The target is a flavodoxin from Bacteroidota, possibly one domain of the full protein.

Target sequence: MKKIGIFYGSSTGTTQELAGQIAQRLGVAPGDVHDIASTDVAQLEAYEVLLLGTSTWGAGDLQDDWQDFVDRLAAKDLSGKVVGLFGCGDSYTYDTTFCDGIGRLYEALRETGCRFCGAYIPQDYHFSASMALVQGQLVGLAADQENESEKTSARMEAWIEAMSEAL

Starting binder sequence: SAEKEKKLAKMYLQKGLDIIRLNRDKLSREELEEKIKFMLDIARRKGVSDEIIEKLYEIIMEYLNQ

A model of the two together, with the target as the first chain:
Amino acid sequence: MKKIGIFYGSSTGTTQELAGQIAQRLGVAPGDVHDIASTDVAQLEAYEVLLLGTSTWGAGDLQDDWQDFVDRLAAKDLSGKVVGLFGCGDSYTYDTTFCDGIGRLYEALRETGCRFCGAYIPQDYHFSASMALVQGQLVGLAADQENESEKTSARMEAWIEAMSEAL
Amino acid sequence: SAEKEKKLAKMYLQKGLDIIRLNRDKLSREELEEKIKFMLDIARRKGVSDEIIEKLYEIIMEYLNQ
């Protein structure tokens, strides 16, 4: 199995908690789960699989810690790396910008040479638009922990199934 | 606790104002009101008291009426 690192940006702790659930599900050790607020971008070099998580602020803005970090990450050559994306949003209140942070990470890293994985067809979601929706698929695990936390397990399994051959 | 409820109230107030700002040109008034009420029902389930919910609704609707 490829070495997996989980990296998250979290302002209220929700994405941090989701990162922990993903780590537990995939058997990722706590030492391989990193808060990007205290992480040097060079630390990502140790991992073959990068699981990158962000919350979405207000009307679709990327989480604050990610805004500088993503530019430094996007400047790196990520050839040979597998990238999975995840994040939290509020699909009821911000239904037209739901988990746009995931989409912003996707767009920022498109030219790095990485291989994205985990895209899945959304099932039973309450949103009308998202930058994370690309060609009919969510390009990362889009979780609504506030309104629909009971659906997160099924959504995580769809995301993991979609990335399973790349792990 | 009173401090937790105060933080939740601030968050749900911002969400209510965002519903209006993002959707005013796209949704009817009736649709906006339904969306606000739906959001406040979630706030109630998270432990915000009925008294605070009523105050939030008044403030948000006052903003919508401007």

Every structure, contact and ranking described here is a computed prediction; none has been measured in an experiment.

## Trial 1: M11->H and D18->Y

Both changes fall on the binder's helix 1. In the starting design, M11 makes only slight contact with the target's E146. D18 does more: it hydrogen-bonds to the target's Y94 and rests against it.

The variant ranks worse than the starting design, which remains the current lead. Neither H11 nor Y18 settles into a position that the model trusts. Replacing D18 removes a small acid that was hydrogen-bonded to Y94, a plausible cost, but the paired change at position 11 leaves the blame undivided.

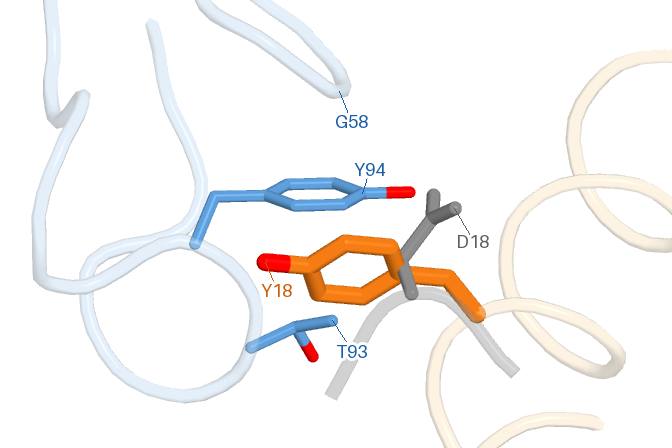
Close-up of D18->Y near the target's G58, T93 and Y94, with the old side chain in gray, the new one in orange and the target's residues in blue. These views use one predicted model apiece and draw its polar contacts as dashes; the text follows the consensus of the predictions, so the two can differ.

## Trial 2: M39->R and K55->E

M39, on the binder's helix 2, grazes the target's T93 and does little else. K55, on helix 3, has no lasting contact with the target.

This variant is far superior by the score and becomes the current lead. R39 now forms salt bridges with the target's D90 and E146 and hydrogen bonds with T93 and N147, while E55 still touches nothing steadily. The whole binder also shifts: L8 comes to lie against T12, M11 against W57, and K15 moves from T93 to D90. In exchange, I19 leaves T93 and K35 gives up its hydrogen bond to the backbone of Y92. A likely reason for the gain is that a positive side chain now sits between two target acids, though the shift and the change at position 55 come with it.

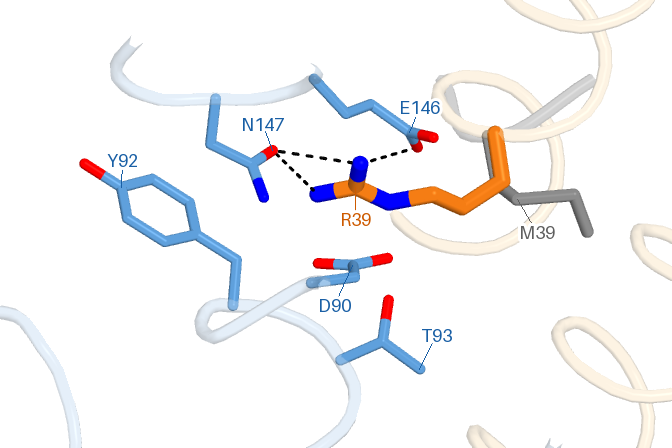
Close-up of M39->R, with the old binder laid onto the new pose, beside the target's D90, Y92, T93, E146 and N147.

## Trial 3: N23->S and R39->K

N23, on helix 1, has no steady contact with the target. R39 holds the salt bridges to D90 and E146 and the hydrogen bonds to T93 and N147.

The calculation strongly disfavors this variant, and the current lead stays. S23 is as idle as N23 was. K39 keeps both salt bridges and the hydrogen bond to N147 but loses the one to T93. Lysine carries the same charge as arginine with fewer hydrogen-bonding groups, which may account for part of the drop. One lost hydrogen bond is a thin explanation for so large a fall.

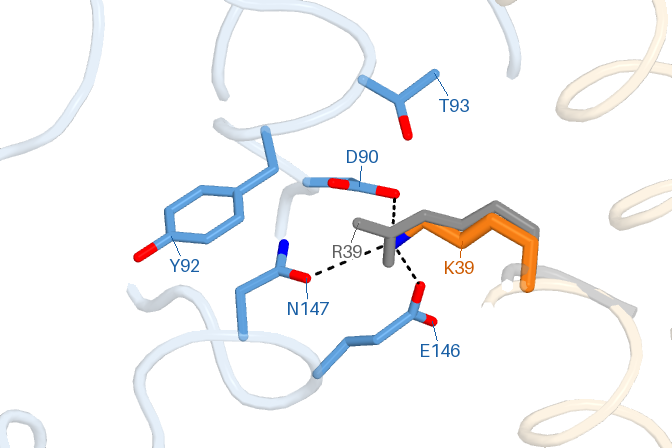
Close-up of R39->K beside the target's D90, Y92, T93, E146 and N147.

## Trial 4: K10->F and R39->Q

K10, on helix 1, lies against the target's W57. R39 has the same four partners as before.

This variant ranks far worse, so the current lead is kept. F10 finds no steady contact, and Q39 only brushes D90, E146 and N147. Nearby, Y12 loses its packing against E146 and K15 its packing against D90. K46 trades its salt bridge with E146 for contacts with T12 and T14. Glutamine is polar but uncharged, so it cannot replace arginine's salt bridges; that probably hurts, although the change at position 10 may contribute.

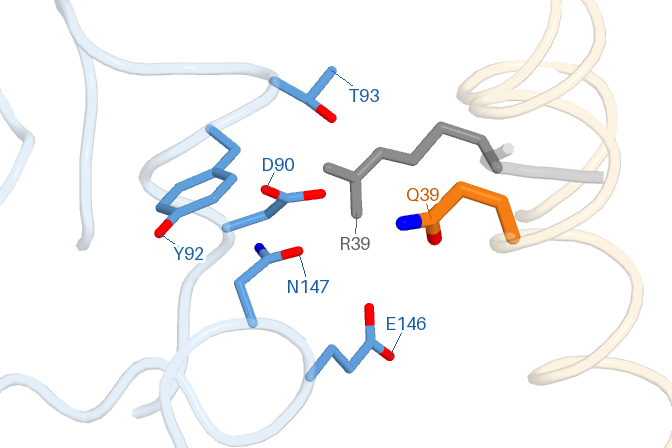
Close-up of R39->Q beside the target's D90, Y92, T93, E146 and N147.

## Trial 5: M11->E and R39->K

In the current lead, M11 packs against the target's T12 and W57, and R39 keeps its salt bridges and hydrogen bonds.

The pair is predicted to be highly damaging, and the lead does not change. E11 still touches W57 and gains a hydrogen bond to T12. K39 retains the salt bridges to D90 and E146 and the hydrogen bond to N147, again without T93. Exchanging a greasy side chain for a charged one beside W57 is a plausible penalty, but the effects of the two changes cannot be separated.

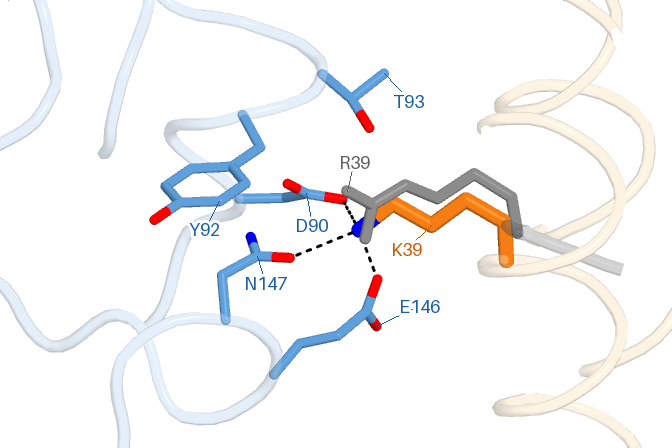
Close-up of R39->K beside the target's D90, Y92, T93, E146 and N147.

## Trial 6: K7->A and M11->Y

K7, on helix 1, rests against the target's S11. M11 packs against T12 and W57.

The variant ranks better and becomes the current lead. A7 still rests against S11, and Y11 covers the same two residues as M11 did. Around them, Q14 gains contact with G58, K15 with T93, and K46 a hydrogen bond to T14. R39 loses its hydrogen bond to T93, and K46 its salt bridge with E146. An aromatic ring beside W57 may be part of the benefit, but the two changes arrive together.

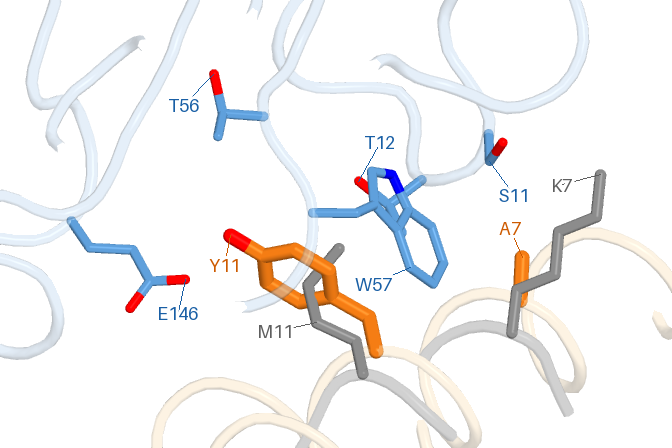
Close-up of K7->A and M11->Y beside the target's S11, T12, T56, W57 and E146.

## Trial 7: D18->Q and I42->T

D18 hydrogen-bonds to the target's Y94 and packs against it. I42, on helix 2, packs against E146.

By the score, this variant is far inferior, and the current lead holds. Neither Q18 nor T42 is placed with confidence, so the contacts of both original residues disappear. Glutamine lacks aspartate's charge, and threonine is smaller and more polar than isoleucine; either difference could matter.

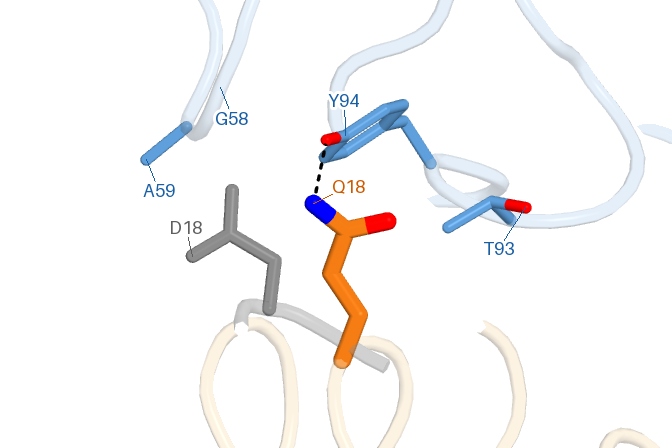
Close-up of D18->Q beside the target's G58, A59, T93 and Y94.

## Trial 8: Y11->F and R39->K

Y11 packs against the target's T12 and W57. R39 has salt bridges with D90 and E146 and a hydrogen bond to N147.

The calculation disfavors the change, and the current lead is retained. Yet F11 covers T12 and W57 just as Y11 did, and K39 reproduces every listed contact of R39. The contacts therefore do not explain the loss. What differs is tyrosine's hydroxyl group and arginine's larger, flatter charged end, and the model may be sensitive to either.

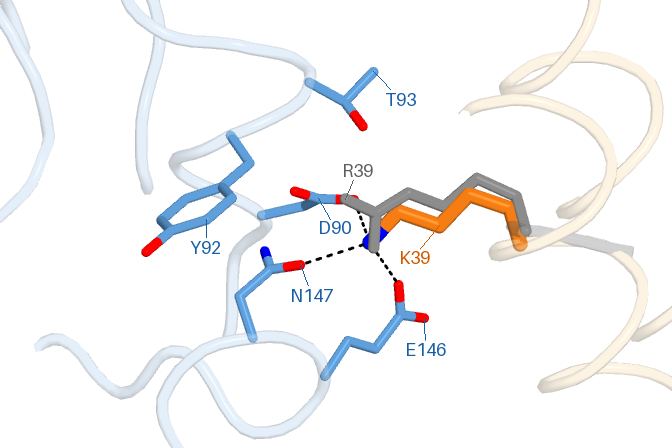
Close-up of R39->K beside the target's D90, Y92, T93, E146 and N147.

## Trial 9: K4->L and K15->R

K4, near the start of helix 1, only skims the target's T12 and G13. K15 packs against D90, T93 and Y94 and forms salt bridges with D90 and E146.

Here the variant ranks far worse, leaving the current lead in place. L4 packs more firmly against T12, and R15 keeps all of K15's contacts; the only listed loss is A7's contact with S11. That seems too small to explain the result. Arginine's greater bulk may fit less well at position 15, but this is a guess.

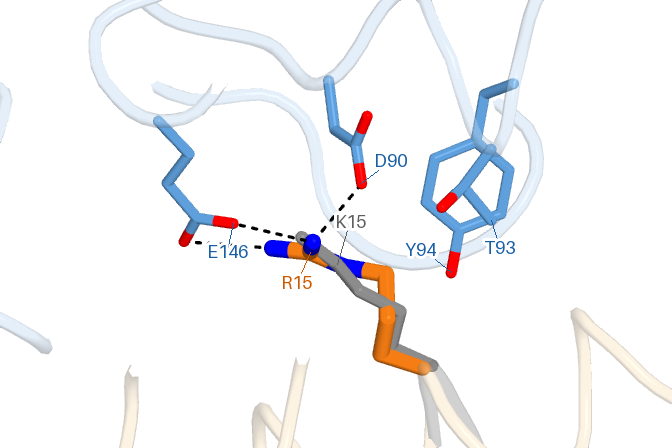
Close-up of K15->R beside the target's D90, T93, Y94 and E146.

## Trial 10: Y11->M and D18->Y

Y11 packs against the target's T12 and W57, while D18 hydrogen-bonds to Y94 and rests on it.

The variant is inferior by the score, and the current lead stands. M11 keeps both of Y11's contacts. This time Y18 is placed, lying against A59, T93 and Y94, but without D18's hydrogen bond. Q14 loses G58, L22 loses Y94, and K46 swaps its hydrogen bond to T14 for a salt bridge with E146. The larger ring at position 18 gains surface contact, perhaps by crowding out its neighbors.

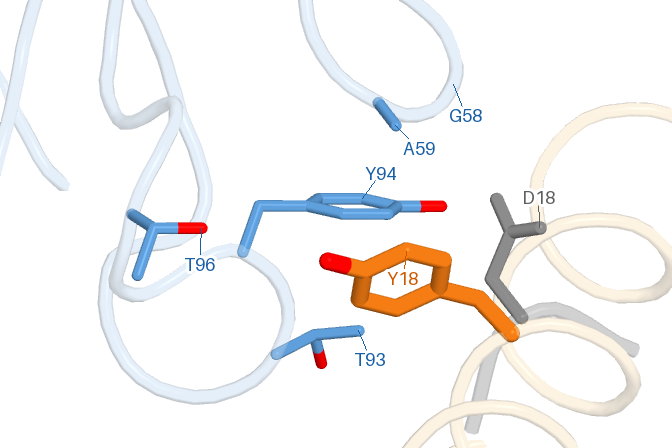
Close-up of D18->Y beside the target's G58, A59, T93, Y94 and T96.

## Trial 11: L8->N and Y12->H

L8 packs against the target's T12. Y12 both hydrogen-bonds to E146 and packs against it.

This pair is strongly disfavored by the calculation, and the current lead remains. Neither N8 nor H12 takes up a reliable position, so the contacts with T12 and E146 from these positions vanish. Asparagine is more polar than leucine, and histidine has a smaller ring than tyrosine and no hydroxyl; both are plausible contributors.

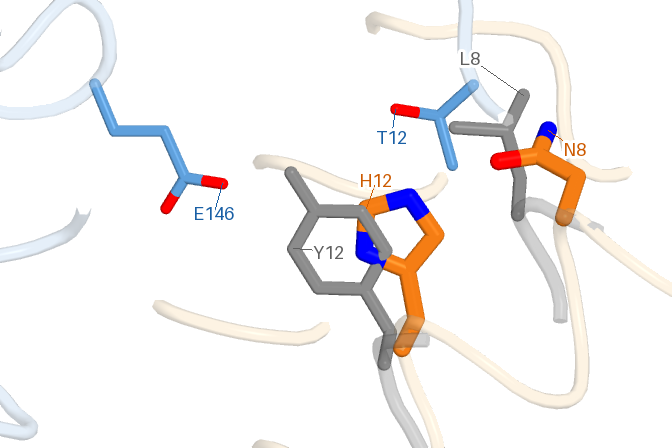
Close-up of L8->N and Y12->H, with the variant laid onto the earlier design's pose, beside the target's T12 and E146.

## Trial 12: L8->S and K15->Y

L8 again starts against the target's T12, and K15 holds D90, T93, Y94 and E146 through packing and salt bridges.

The changes are predicted to be severely damaging, and the current lead is unchanged. Neither S8 nor Y15 is confidently placed. Tyrosine has no positive charge to offer D90 and E146, and serine is too small and polar to replace leucine's greasy surface, so both changes plausibly cost something.

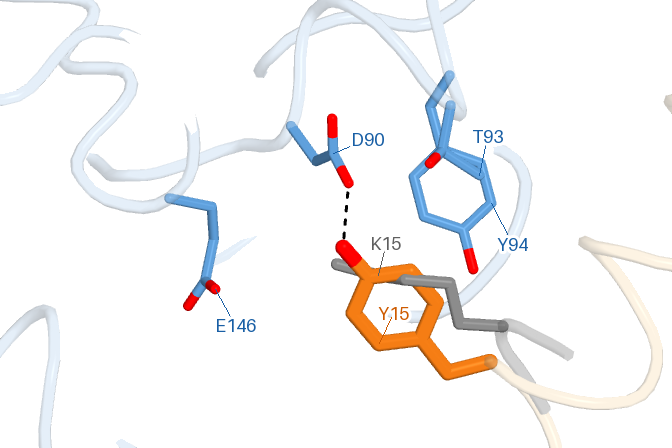
Close-up of K15->Y beside the target's D90, T93, Y94 and E146.

## Trial 13: I19->E and K46->Q

I19, on helix 1, makes marginal contact with the target's T93. K46, on helix 2, hydrogen-bonds to T14.

The variant ranks far worse, and the current lead carries on. E19 touches T93 as lightly as I19 did, while Q46 loses the link to T14. Together the changes add a negative charge and remove a positive one, which is likely unhelpful near the target's D90 and E146.

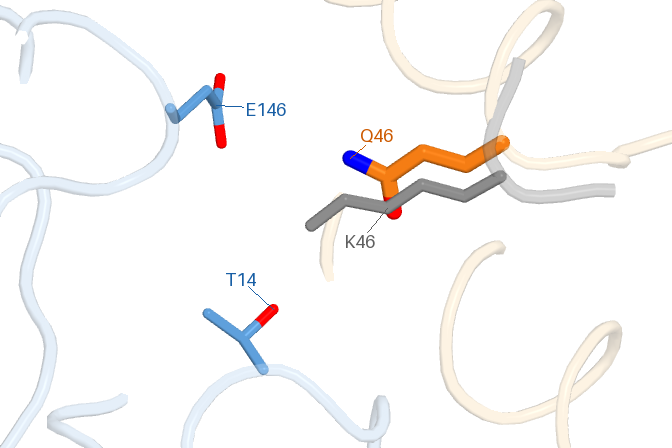
Close-up of K46->Q beside the target's T14 and E146.

## Trial 14: A7->K and Q14->K

A7 rests against the target's S11, and Q14 against G58. The first change restores the starting design's lysine at position 7.

This variant ranks worse, so the current lead is kept. K7 now only brushes S11 and W57, whereas K14 still packs against G58. The weaker contact at position 7 may matter, but the result cannot be assigned to either lysine alone.

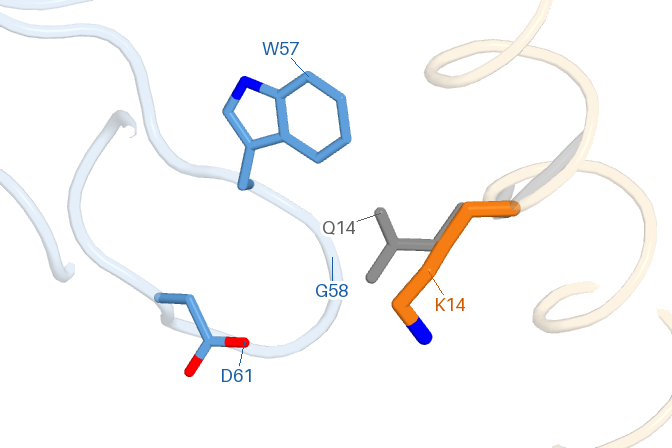
Close-up of Q14->K beside the target's W57, G58 and D61.

## Trial 15: Y11->W and L22->Q

Y11 packs against the target's T12 and W57. L22, further along helix 1, packs against Y94.

By the score the variant is much inferior, and the current lead survives. W11 keeps both contacts and adds T56, but Q22 makes only faint contact with T93 and Y94. A7, Q14 and K46 lose S11, G58 and T14 respectively. The larger tryptophan may disturb its surroundings, and the polar glutamine is a poorer partner for Y94's ring.

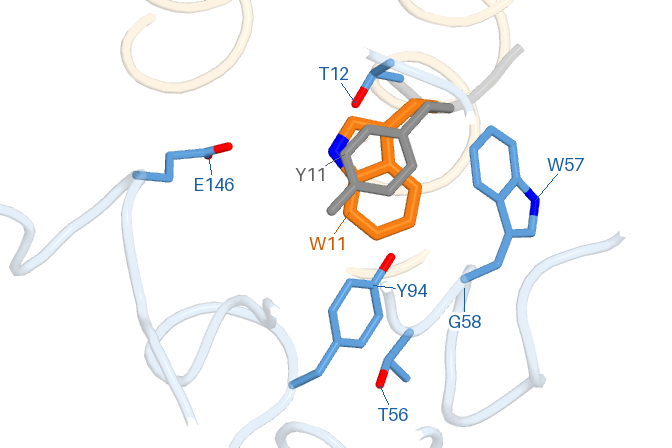
Close-up of Y11->W beside the target's T12, T56, W57, G58, Y94 and E146.

## Trial 16: L8->N and K15->F

L8 packs against the target's T12, and K15 engages D90, T93, Y94 and E146.

The calculation places this variant far below the current lead, which stays. Neither N8 nor F15 has a dependable position. Phenylalanine cannot form salt bridges with D90 and E146, a likely part of the loss, with the polar change at position 8 a possible second part.

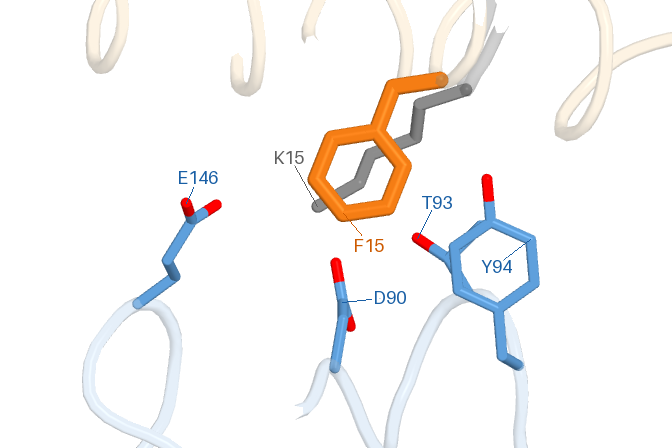
Close-up of K15->F beside the target's D90, T93, Y94 and E146.

## The overall best

The best design is the trial 6 variant, which carries K7->A, M11->Y, M39->R and K55->E. It ranks far better than the starting design.

Final binder sequence: SAEKEKALAKYYLQKGLDIIRLNRDKLSREELEEKIKFRLDIARRKGVSDEIIEELYEIIMEYLNQ

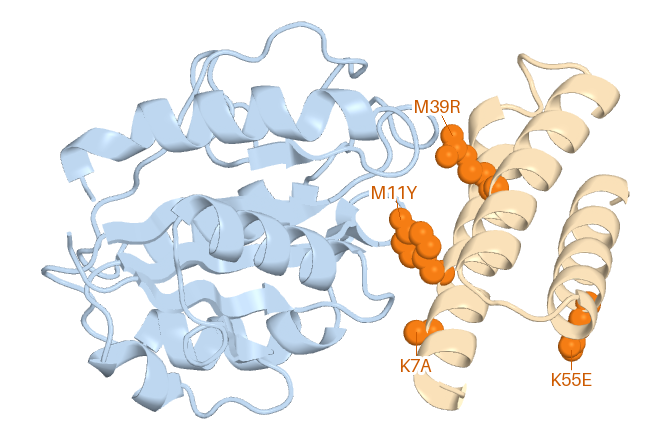
The whole final complex, with the target in pale blue, the binder in pale orange and the side chains that differ from the start as orange spheres.

## What this target wants from a binder

The predictions favor positive charge facing the target's D90 and E146. Binder positions 15 and 39 supply it, as lysine and arginine respectively. Swapping either for the other basic residue ranks lower in every variant tried, even when the listed contacts survive, so charge alone is not enough. Uncharged replacements also lose. Lysine at position 46 appears useful too.

Along helix 1, the predictions favor leucine at position 8 against T12, tyrosine at 11 against T12 and W57, and tyrosine at 12 against E146. At position 11, histidine, glutamate, phenylalanine, methionine and tryptophan all appear in losing variants. A small alanine at 7 looks preferable to lysine. Aspartate at 18 suits Y94, and both tyrosine and glutamine there accompany losses. Leucine at 22 and isoleucine at 42 are best left greasy.

What to avoid, then, is polar replacement of the greasy contacts, loss of positive charge near D90 and E146, and extra bulk at 11 or 18, even where it adds contact. Every variant carries two changes, so each of these lessons about a single position remains provisional.